# A nanobody against the S1 domain of Rrp4

The surface this nanobody covers is a patch of largely nonpolar β-strands, bordered by loops and short helices. It belongs to the S1 motif domain of the exosome complex component Rrp4 from Thermosphaera aggregans. Nothing here is measured: the structures are computed, and each effect on binding is a judgment drawn from a model's rating of the interface.

Target sequence: DDLVIGIVENVGVTAWTLDIRSPYPGVLNASEVIEGFNPLIHNLRNYLDTGDFVIGRIALFDRTRDPVITVKGK

Starting nanobody: QVQLQESGGGLVQAGGSLRLSCAASGRTSSILATGWFRKAPGKEREFVAAINLSGGSTYYADSVKGRFAFSRDNAKNTVYLQMNSLKPEDTAVYYCVALSQVRDSSGNPVWVNYWGQGTQVTVSS

The two are predicted to dock like this:
């Protein structure tokens, strides 16, 4: 339930990869940020670009995949 | 929509202190968090500190923890970074950044960053 600082490392088509100061990168899905996300319309770089930061929570981490970051419920 | 103005940088001897200020104007109610990053010659820009404005939680890079501290003046829409026990390694341009929630052209809430212009901090030995 801890808040983490995420720094955008990569801008994908449907998600950002974040440096969260851990061995695992964080995954911030576009749907967390953009209601009604549509990859044909929305270019994620126009919202958050490499080097930008967010504050979020780890919503899903089961050690078999990269942690999923949520910004909802703050 | 948000403009940030840094101040307080300068030249200081090792062991000294400086206080950086980041004054926000524009749609300041949209700001969720404010942070400081720094860029030194030959190094990538690195995270220094951040504050979550809704809860007041603060976050520091390990290299500055215990030496740097946030404070804020909500009436002036200003955050401060008190930098104590400065080292030559702290020499950098320090950038203030705001994490804001704004609405895109479709009216959907989105997160964006607004960056300041930077202020130079030079720590001499």

Residues are numbered sequentially along each chain, without an antibody numbering scheme. All mutations are in the binder. Each candidate is built on and compared with the parent, the best design up to that point.

## CDR3 along the strand and helix

Problem: N113H puts a histidine ring in place of an asparagine late in CDR3. How does binding respond?

Solution: The mutation is predicted to impair binding severely. The binder's N113 lies against target D52 and hydrogen-bonds to the backbone of target F53, whereas the histidine version cannot be placed with confidence. A ring may be unable to reproduce the small amide's bonding geometry. The parent stays.

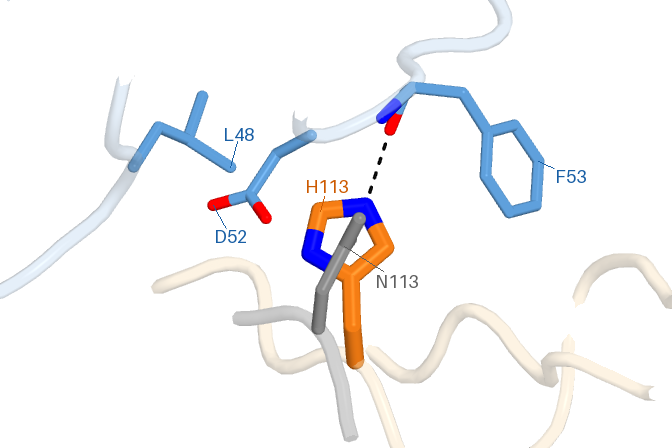
N113H is shown with the old side chain in gray, the new one in orange and target L48, D52 and F53 in blue. Here and below, any dashes link polar atoms that lie close in one sampled model; only those that persist from model to model count as bonds in the text.

Problem: What happens when V110F swaps a CDR3 valine for an aromatic side chain?

Solution: Binding is predicted to improve. Both residues rest against Y47 on a target helix, and phenylalanine plausibly offers the tyrosine ring a broader face. The gain comes even though binder N108 loses its hydrogen bond to the backbone of target E35. This candidate becomes the parent.

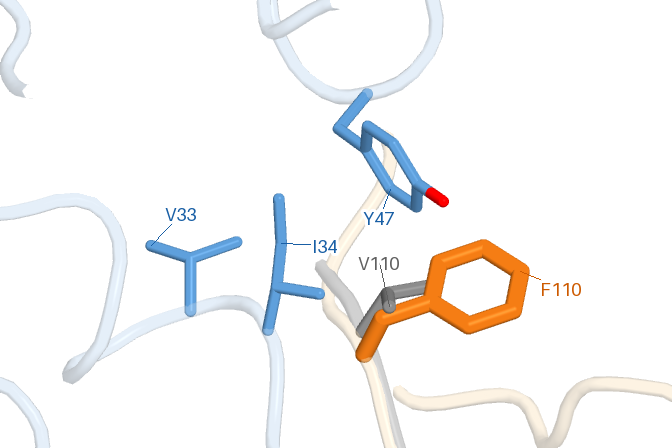
V110F beside target V33, I34 and Y47.

Problem: P109I and F110L make two neighboring CDR3 positions branched and aliphatic. What follows?

Solution: Together they are predicted to impair binding greatly. In the parent, P109 touches target E35 and shares a backbone hydrogen bond with it, while F110 meets target Y47. The candidate has no dependable binding pose and is dropped. This pair alone cannot show which mutation is responsible.

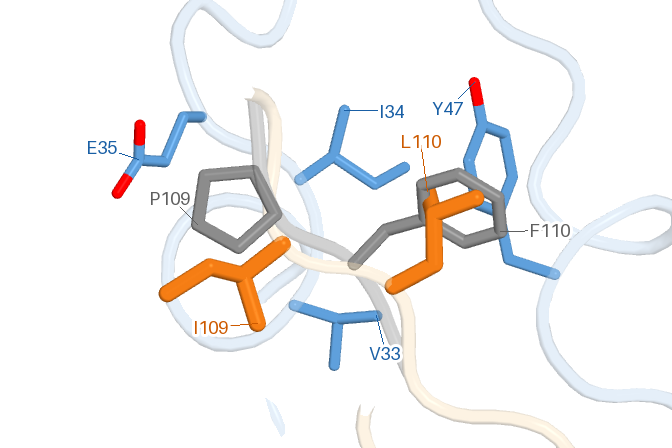
P109I and F110L near target V33, I34, E35 and Y47.

Problem: How does F110L fare by itself?

Solution: It too is predicted to impair binding severely. The parent's contact with target Y47 gives way to an uncertain pose, so F110L is enough to account for the previous result. Size alone is no explanation, since the smaller valine did support a pose. Shape probably matters, and F110 stays.

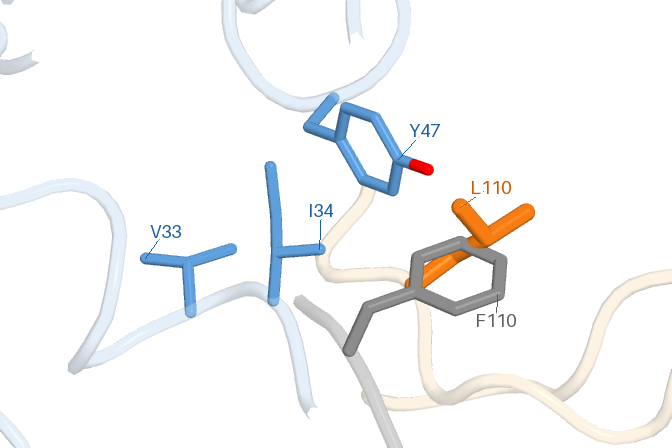
F110L with target V33, I34 and Y47.

## CDR2 and CDR3 over the sheet and its rim

Problem: A50G removes a methyl group from CDR2. What is the effect?

Solution: The change is predicted to impair binding sharply. The binder's A50 only grazes target I5 and F53, yet with glycine the model finds no convincing arrangement. Such faint contacts hardly explain the loss, though alanine may fill a small space or steady the binder's backbone. The parent is kept.

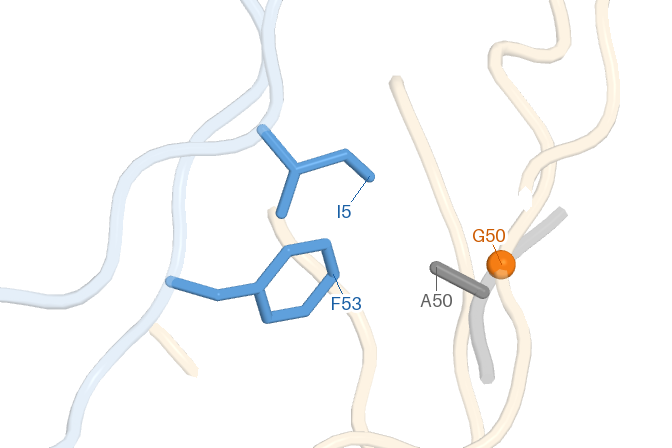
A50G next to target I5 and F53.

Problem: N108R adds a positive charge to CDR3, while F110V restores the original valine. Where does that leave binding?

Solution: The combination is predicted to impair binding, though not drastically. Where N108 just brushed target E35, R108 packs against it and hydrogen-bonds to its backbone. V110 still meets target Y47, but binder W111 loses touch with target V54. Giving up the phenylalanine could explain the decline, leaving arginine's own effect unknown. Neither mutation is kept.

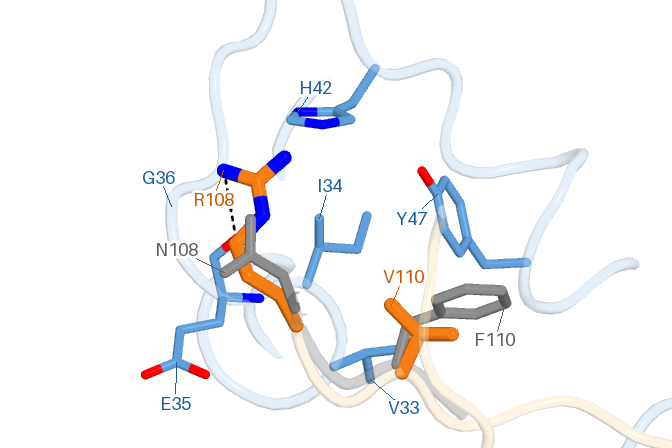
N108R and F110V among target V33, I34, E35, H42 and Y47.

Problem: What comes of pairing N52H in CDR2 with L99E in CDR3?

Solution: The pair is predicted to impair binding heavily. The parent's N52 leans on target I55, and its L99 covers target F53 and V54, but the candidate cannot be reliably positioned. A carboxylate would be costly to bury on that nonpolar strand, although the histidine may also contribute. The parent stands.

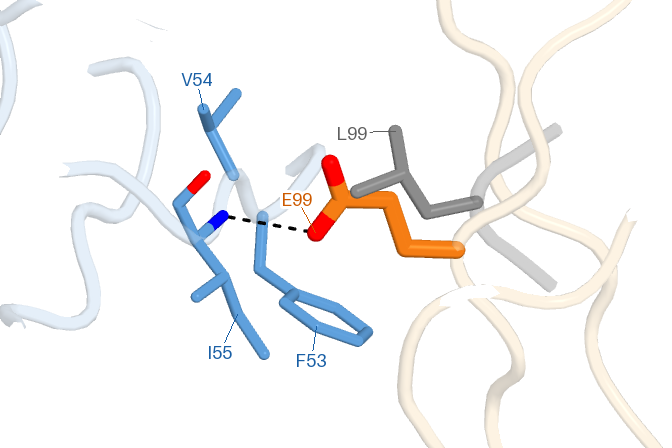
L99E over target F53, V54 and I55.

Problem: A50N gives the CDR2 alanine position a larger, polar side chain. How does it do?

Solution: This candidate is predicted to impair binding severely and is discarded. The alanine's light contact with target I5 and F53 is replaced by a pose too uncertain to read. With glycine also disfavored, the site seems to suit a small, nonpolar group.

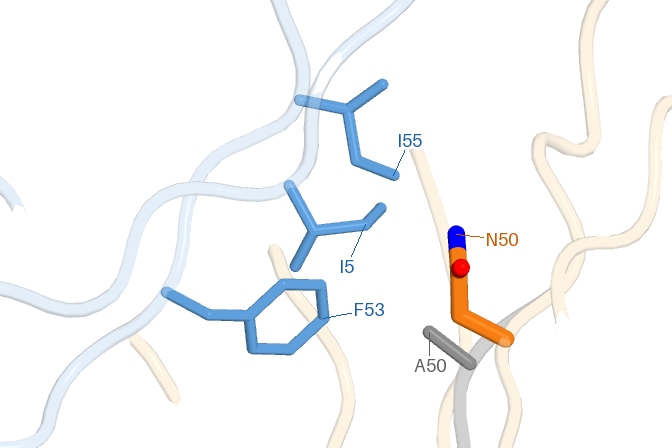
A50N facing target I5, F53 and I55.

Problem: W111L trades a CDR3 tryptophan for the smaller leucine. What does the model make of it?

Solution: Leucine is predicted to improve binding greatly. W111 packs against target V33, V54 and V71. L111 keeps V33 and V71, and its backbone now hydrogen-bonds to that of V33. The slimmer side chain may let the loop settle closer while remaining nonpolar among the valines. Although the salt bridge between binder D62 and target R21 disappears, this is the new parent.

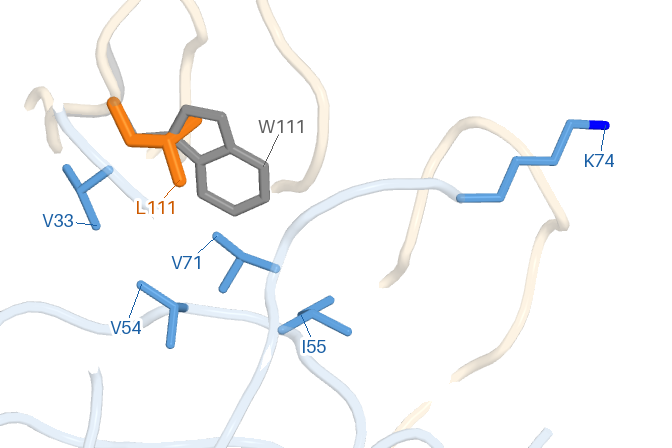
W111L amid target V33, V54, I55, V71 and K74.

Problem: A98S adds a hydroxyl to CDR3, and L99I moves the branch point of the next side chain. What is the result?

Solution: They are predicted to impair binding substantially. A98 skims target F53, while S98 makes no lasting contact. I99 keeps leucine's contacts with target F53 and V54 and adds I55. However, binder A33 leaves target F53 and I55, and binder F47 leaves target I7. The pair may shift the binder on the sheet, and neither mutation is retained.

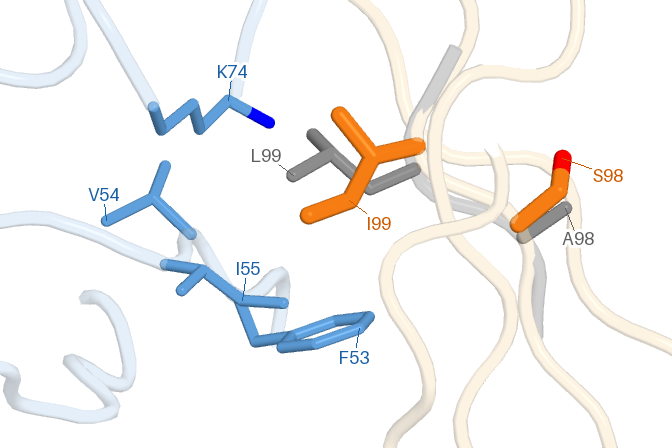
A98S and L99I by target F53, V54, I55 and K74.

## The three CDRs around the aromatic and valine patches

Problem: T34V replaces a CDR1 hydroxyl with a methyl group. Does binding shift?

Solution: It is predicted to stay about the same. Threonine and valine have similar shapes, and each makes only glancing contact with target F53, so the swap probably changes little at the interface. The parent keeps T34.

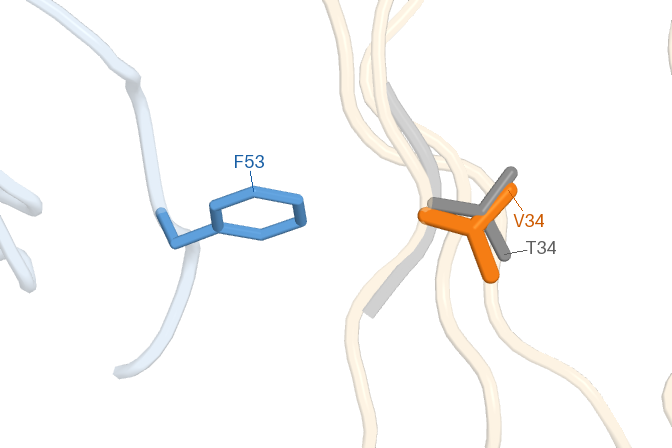
T34V near target F53.

Problem: How does the binder take A33L in CDR1 together with L111N in CDR3?

Solution: The two are predicted to impair binding severely. In the parent, A33 fits against target F53 and I55, and L111 against target V33 and V71. No trustworthy pose remains. Leucine might crowd the first site and asparagine might be too polar for the second, but their effects cannot be separated. Both are dropped.

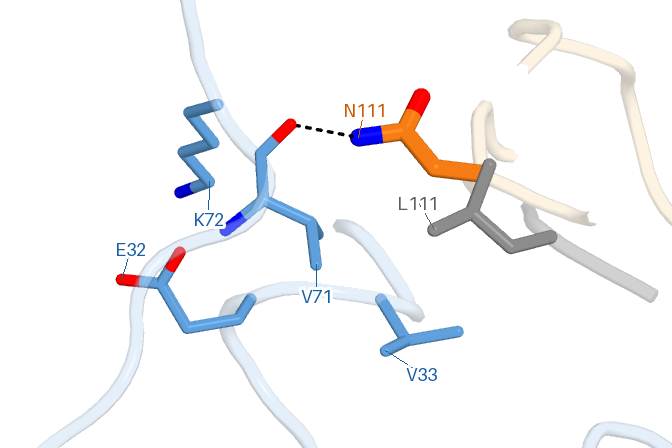
L111N with target E32, V33, V71 and K72.

Problem: N52W enlarges a CDR2 side chain, and F110I makes a CDR3 position aliphatic. What happens?

Solution: This combination is predicted to impair binding strongly. The parent sets N52 against target I55 and F110 against target Y47, while the candidate's placement is unresolved. Losing the ring at 110 was unfavorable before, so the tryptophan cannot be judged separately. The parent is unchanged.

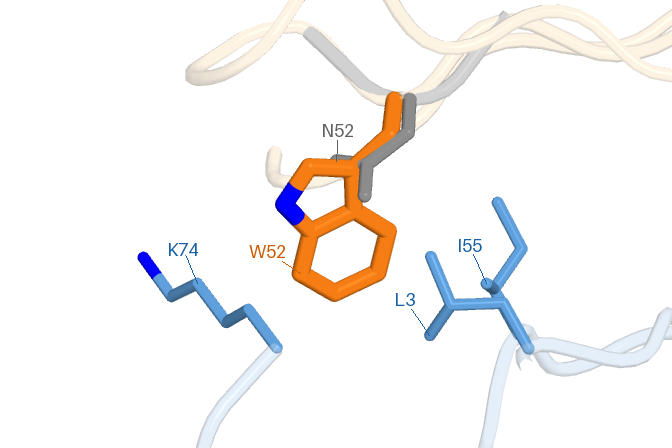
N52W close to target L3, I55 and K74.

Problem: L99K puts a long, positively charged side chain in CDR3. How does it compare?

Solution: Lysine is predicted to impair binding severely. Leucine packs against target F53 and V54, and without it the model cannot settle on a complex. As a single mutation, this supports the idea that the strand tolerates charge poorly. L99 stays.

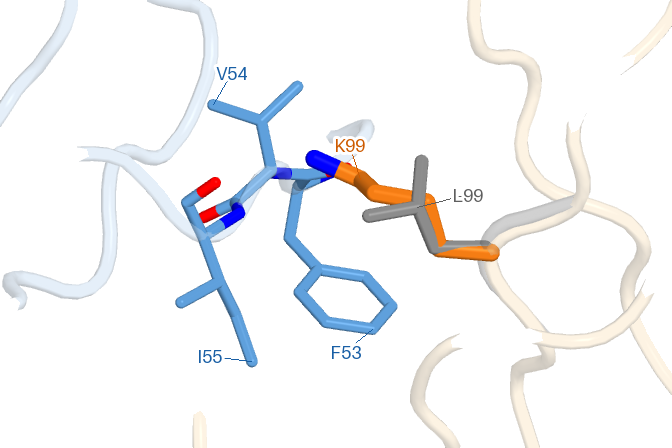
L99K, laid onto the parent's pose, with target F53, V54 and I55.

## CDR3 from the valines to the acidic edges

Problem: What does L111R, another positive charge in CDR3, do?

Solution: It is predicted to impair binding greatly. Arginine still touches target V71 and hydrogen-bonds to its backbone, but gives up leucine's packing and backbone bond with target V33. Binder P109 also loses its hold on target E35. The long, charged side chain appears to unseat this stretch of loop, and it is not adopted.

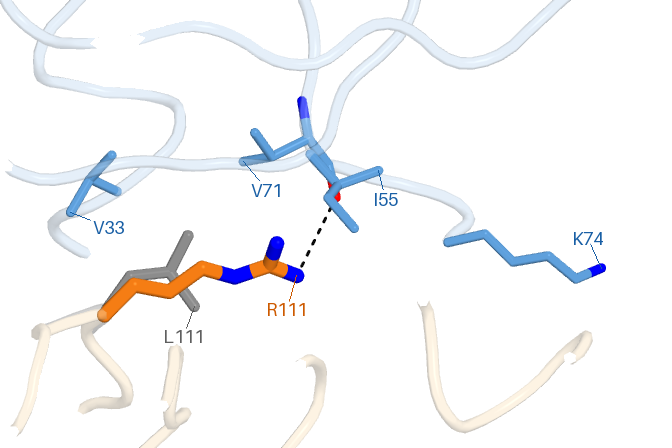
L111R among target V33, I55, V71 and K74.

Problem: L111Q offers a polar but uncharged side chain at the same place. What is the outcome?

Solution: Glutamine is also predicted to impair binding severely. Leucine's contacts with target V33 and V71 give way to an unreliable pose. Charge is therefore unlikely to be the only difficulty, and the valines seem to favor a nonpolar partner. The parent keeps L111.

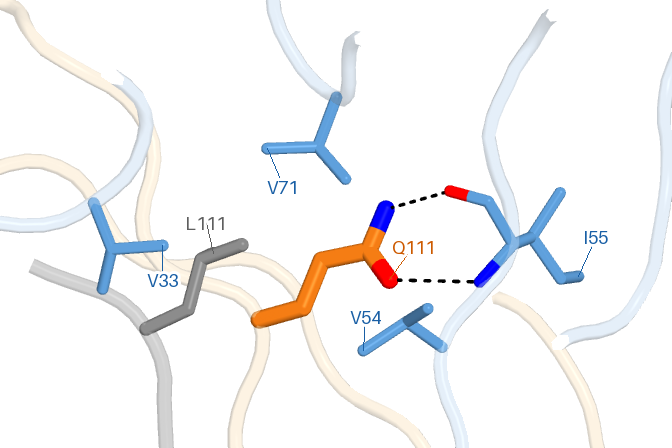
L111Q beside target V33, V54, I55 and V71.

Problem: L99F enlarges one CDR3 leucine and L111V shortens another. How does the exchange work out?

Solution: It is predicted to impair binding by a wide margin. F99 adds target I55 to the contacts with F53 and V54. V111 still touches target V33, but loses the backbone bond and no longer reaches target V71. Binder P109 parts from target E35, and binder Y60 loses its backbone hydrogen bond to target R21. Nonpolar character alone seems insufficient, though either mutation could be responsible. Both leucines stay.

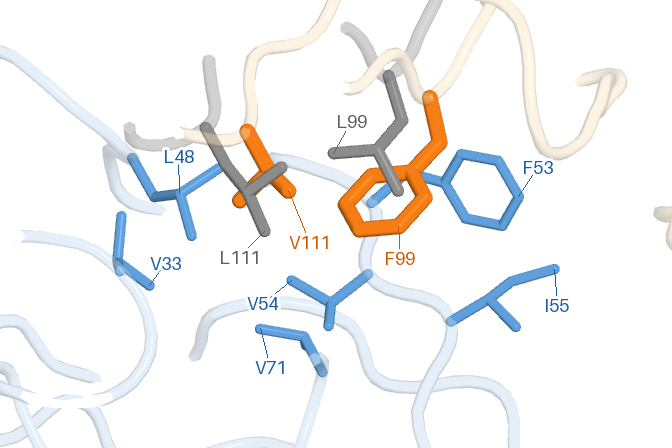
L99F and L111V with target V33, F53, V54, I55 and V71.

Problem: V97E adds an acid near the start of CDR3, and N113G removes a side chain near its end. What results?

Solution: The candidate is predicted to impair binding heavily. E97 keeps valine's contact with target F53 but presses against target D52, where like charges should repel. G113 lacks asparagine's contact with D52 and its bond to the F53 backbone, merely brushing target Y47 and L48. Binder V112 also leaves Y47. Either mutation could do harm, and the parent is retained.

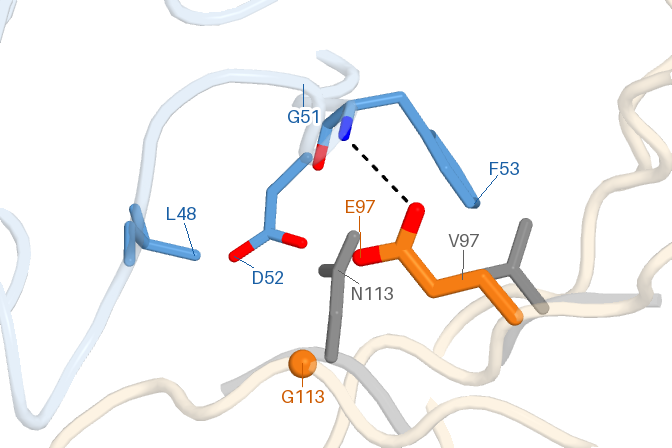
V97E and N113G around target L48, G51, D52 and F53.

Problem: Q101R adds a charge to CDR3, while P109L replaces its proline. How does binding change?

Solution: The pair is predicted to improve binding. Neither Q101 nor R101 makes steady contact with the target. L109 gives up proline's packing on target E35, but keeps the backbone-to-backbone bond and gains a further hydrogen bond from its own backbone to E35. Binder V112 loses contact with target Y47. Leucine has a backbone NH that proline lacks, which may explain the gain, but neither mutation is tested alone. Both are carried forward.

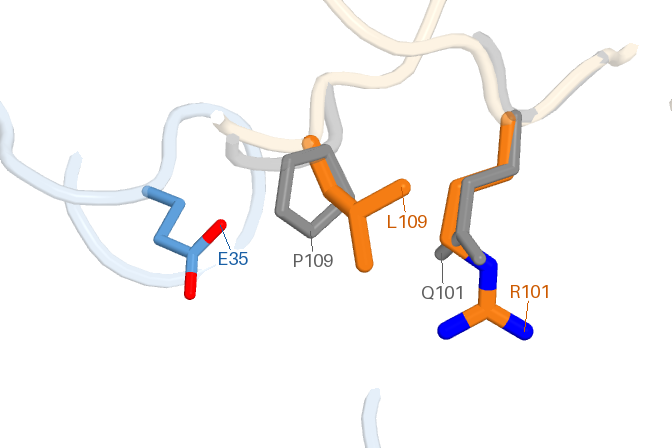
Q101R and P109L, with target E35.

## The whole interface

The best design carries Q101R, P109L, V110F and W111L, all in CDR3. Its modelled interface is confident, and it is predicted to improve binding greatly over the starting nanobody.

Final sequence: QVQLQESGGGLVQAGGSLRLSCAASGRTSSILATGWFRKAPGKEREFVAAINLSGGSTYYADSVKGRFAFSRDNAKNTVYLQMNSLKPEDTAVYYCVALSRVRDSSGNLFLVNYWGQGTQVTVSS

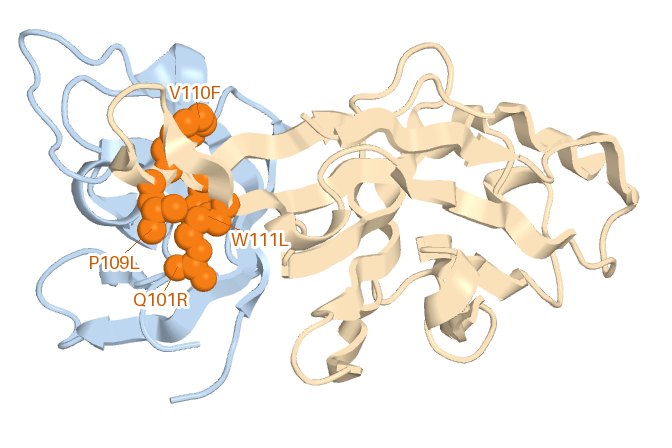
The final complex, with the target in pale blue, the binder in pale orange and side chains that differ from the start as orange spheres.

The predictions favor a close, mostly nonpolar cover for the target's sheet. Binder A33, F37, V97 and L99 gather around target F53, while binder F47 and Y59 cover the area of target L3, I5 and I7. Alanine is preferred at binder position 50, and every candidate that replaces L99 scores poorly, although only lysine is tested alone.

At the rim, the predictions favor phenylalanine at binder 110 against target Y47, and leucine at 111 between target V33 and V71. Backbone hydrogen bonds tie binder 109 and 111 to target E35 and V33. Binder N113 supplies a small amide for the backbone of target F53, and binder W115 bonds to target D52.

The things to avoid, on these predictions, are charge at binder 99, polar side chains at 111, leucine or valine in place of F110, histidine at 113 and probably an acid beside target D52. A new local contact is of little use if the rest of the binder loses its fit.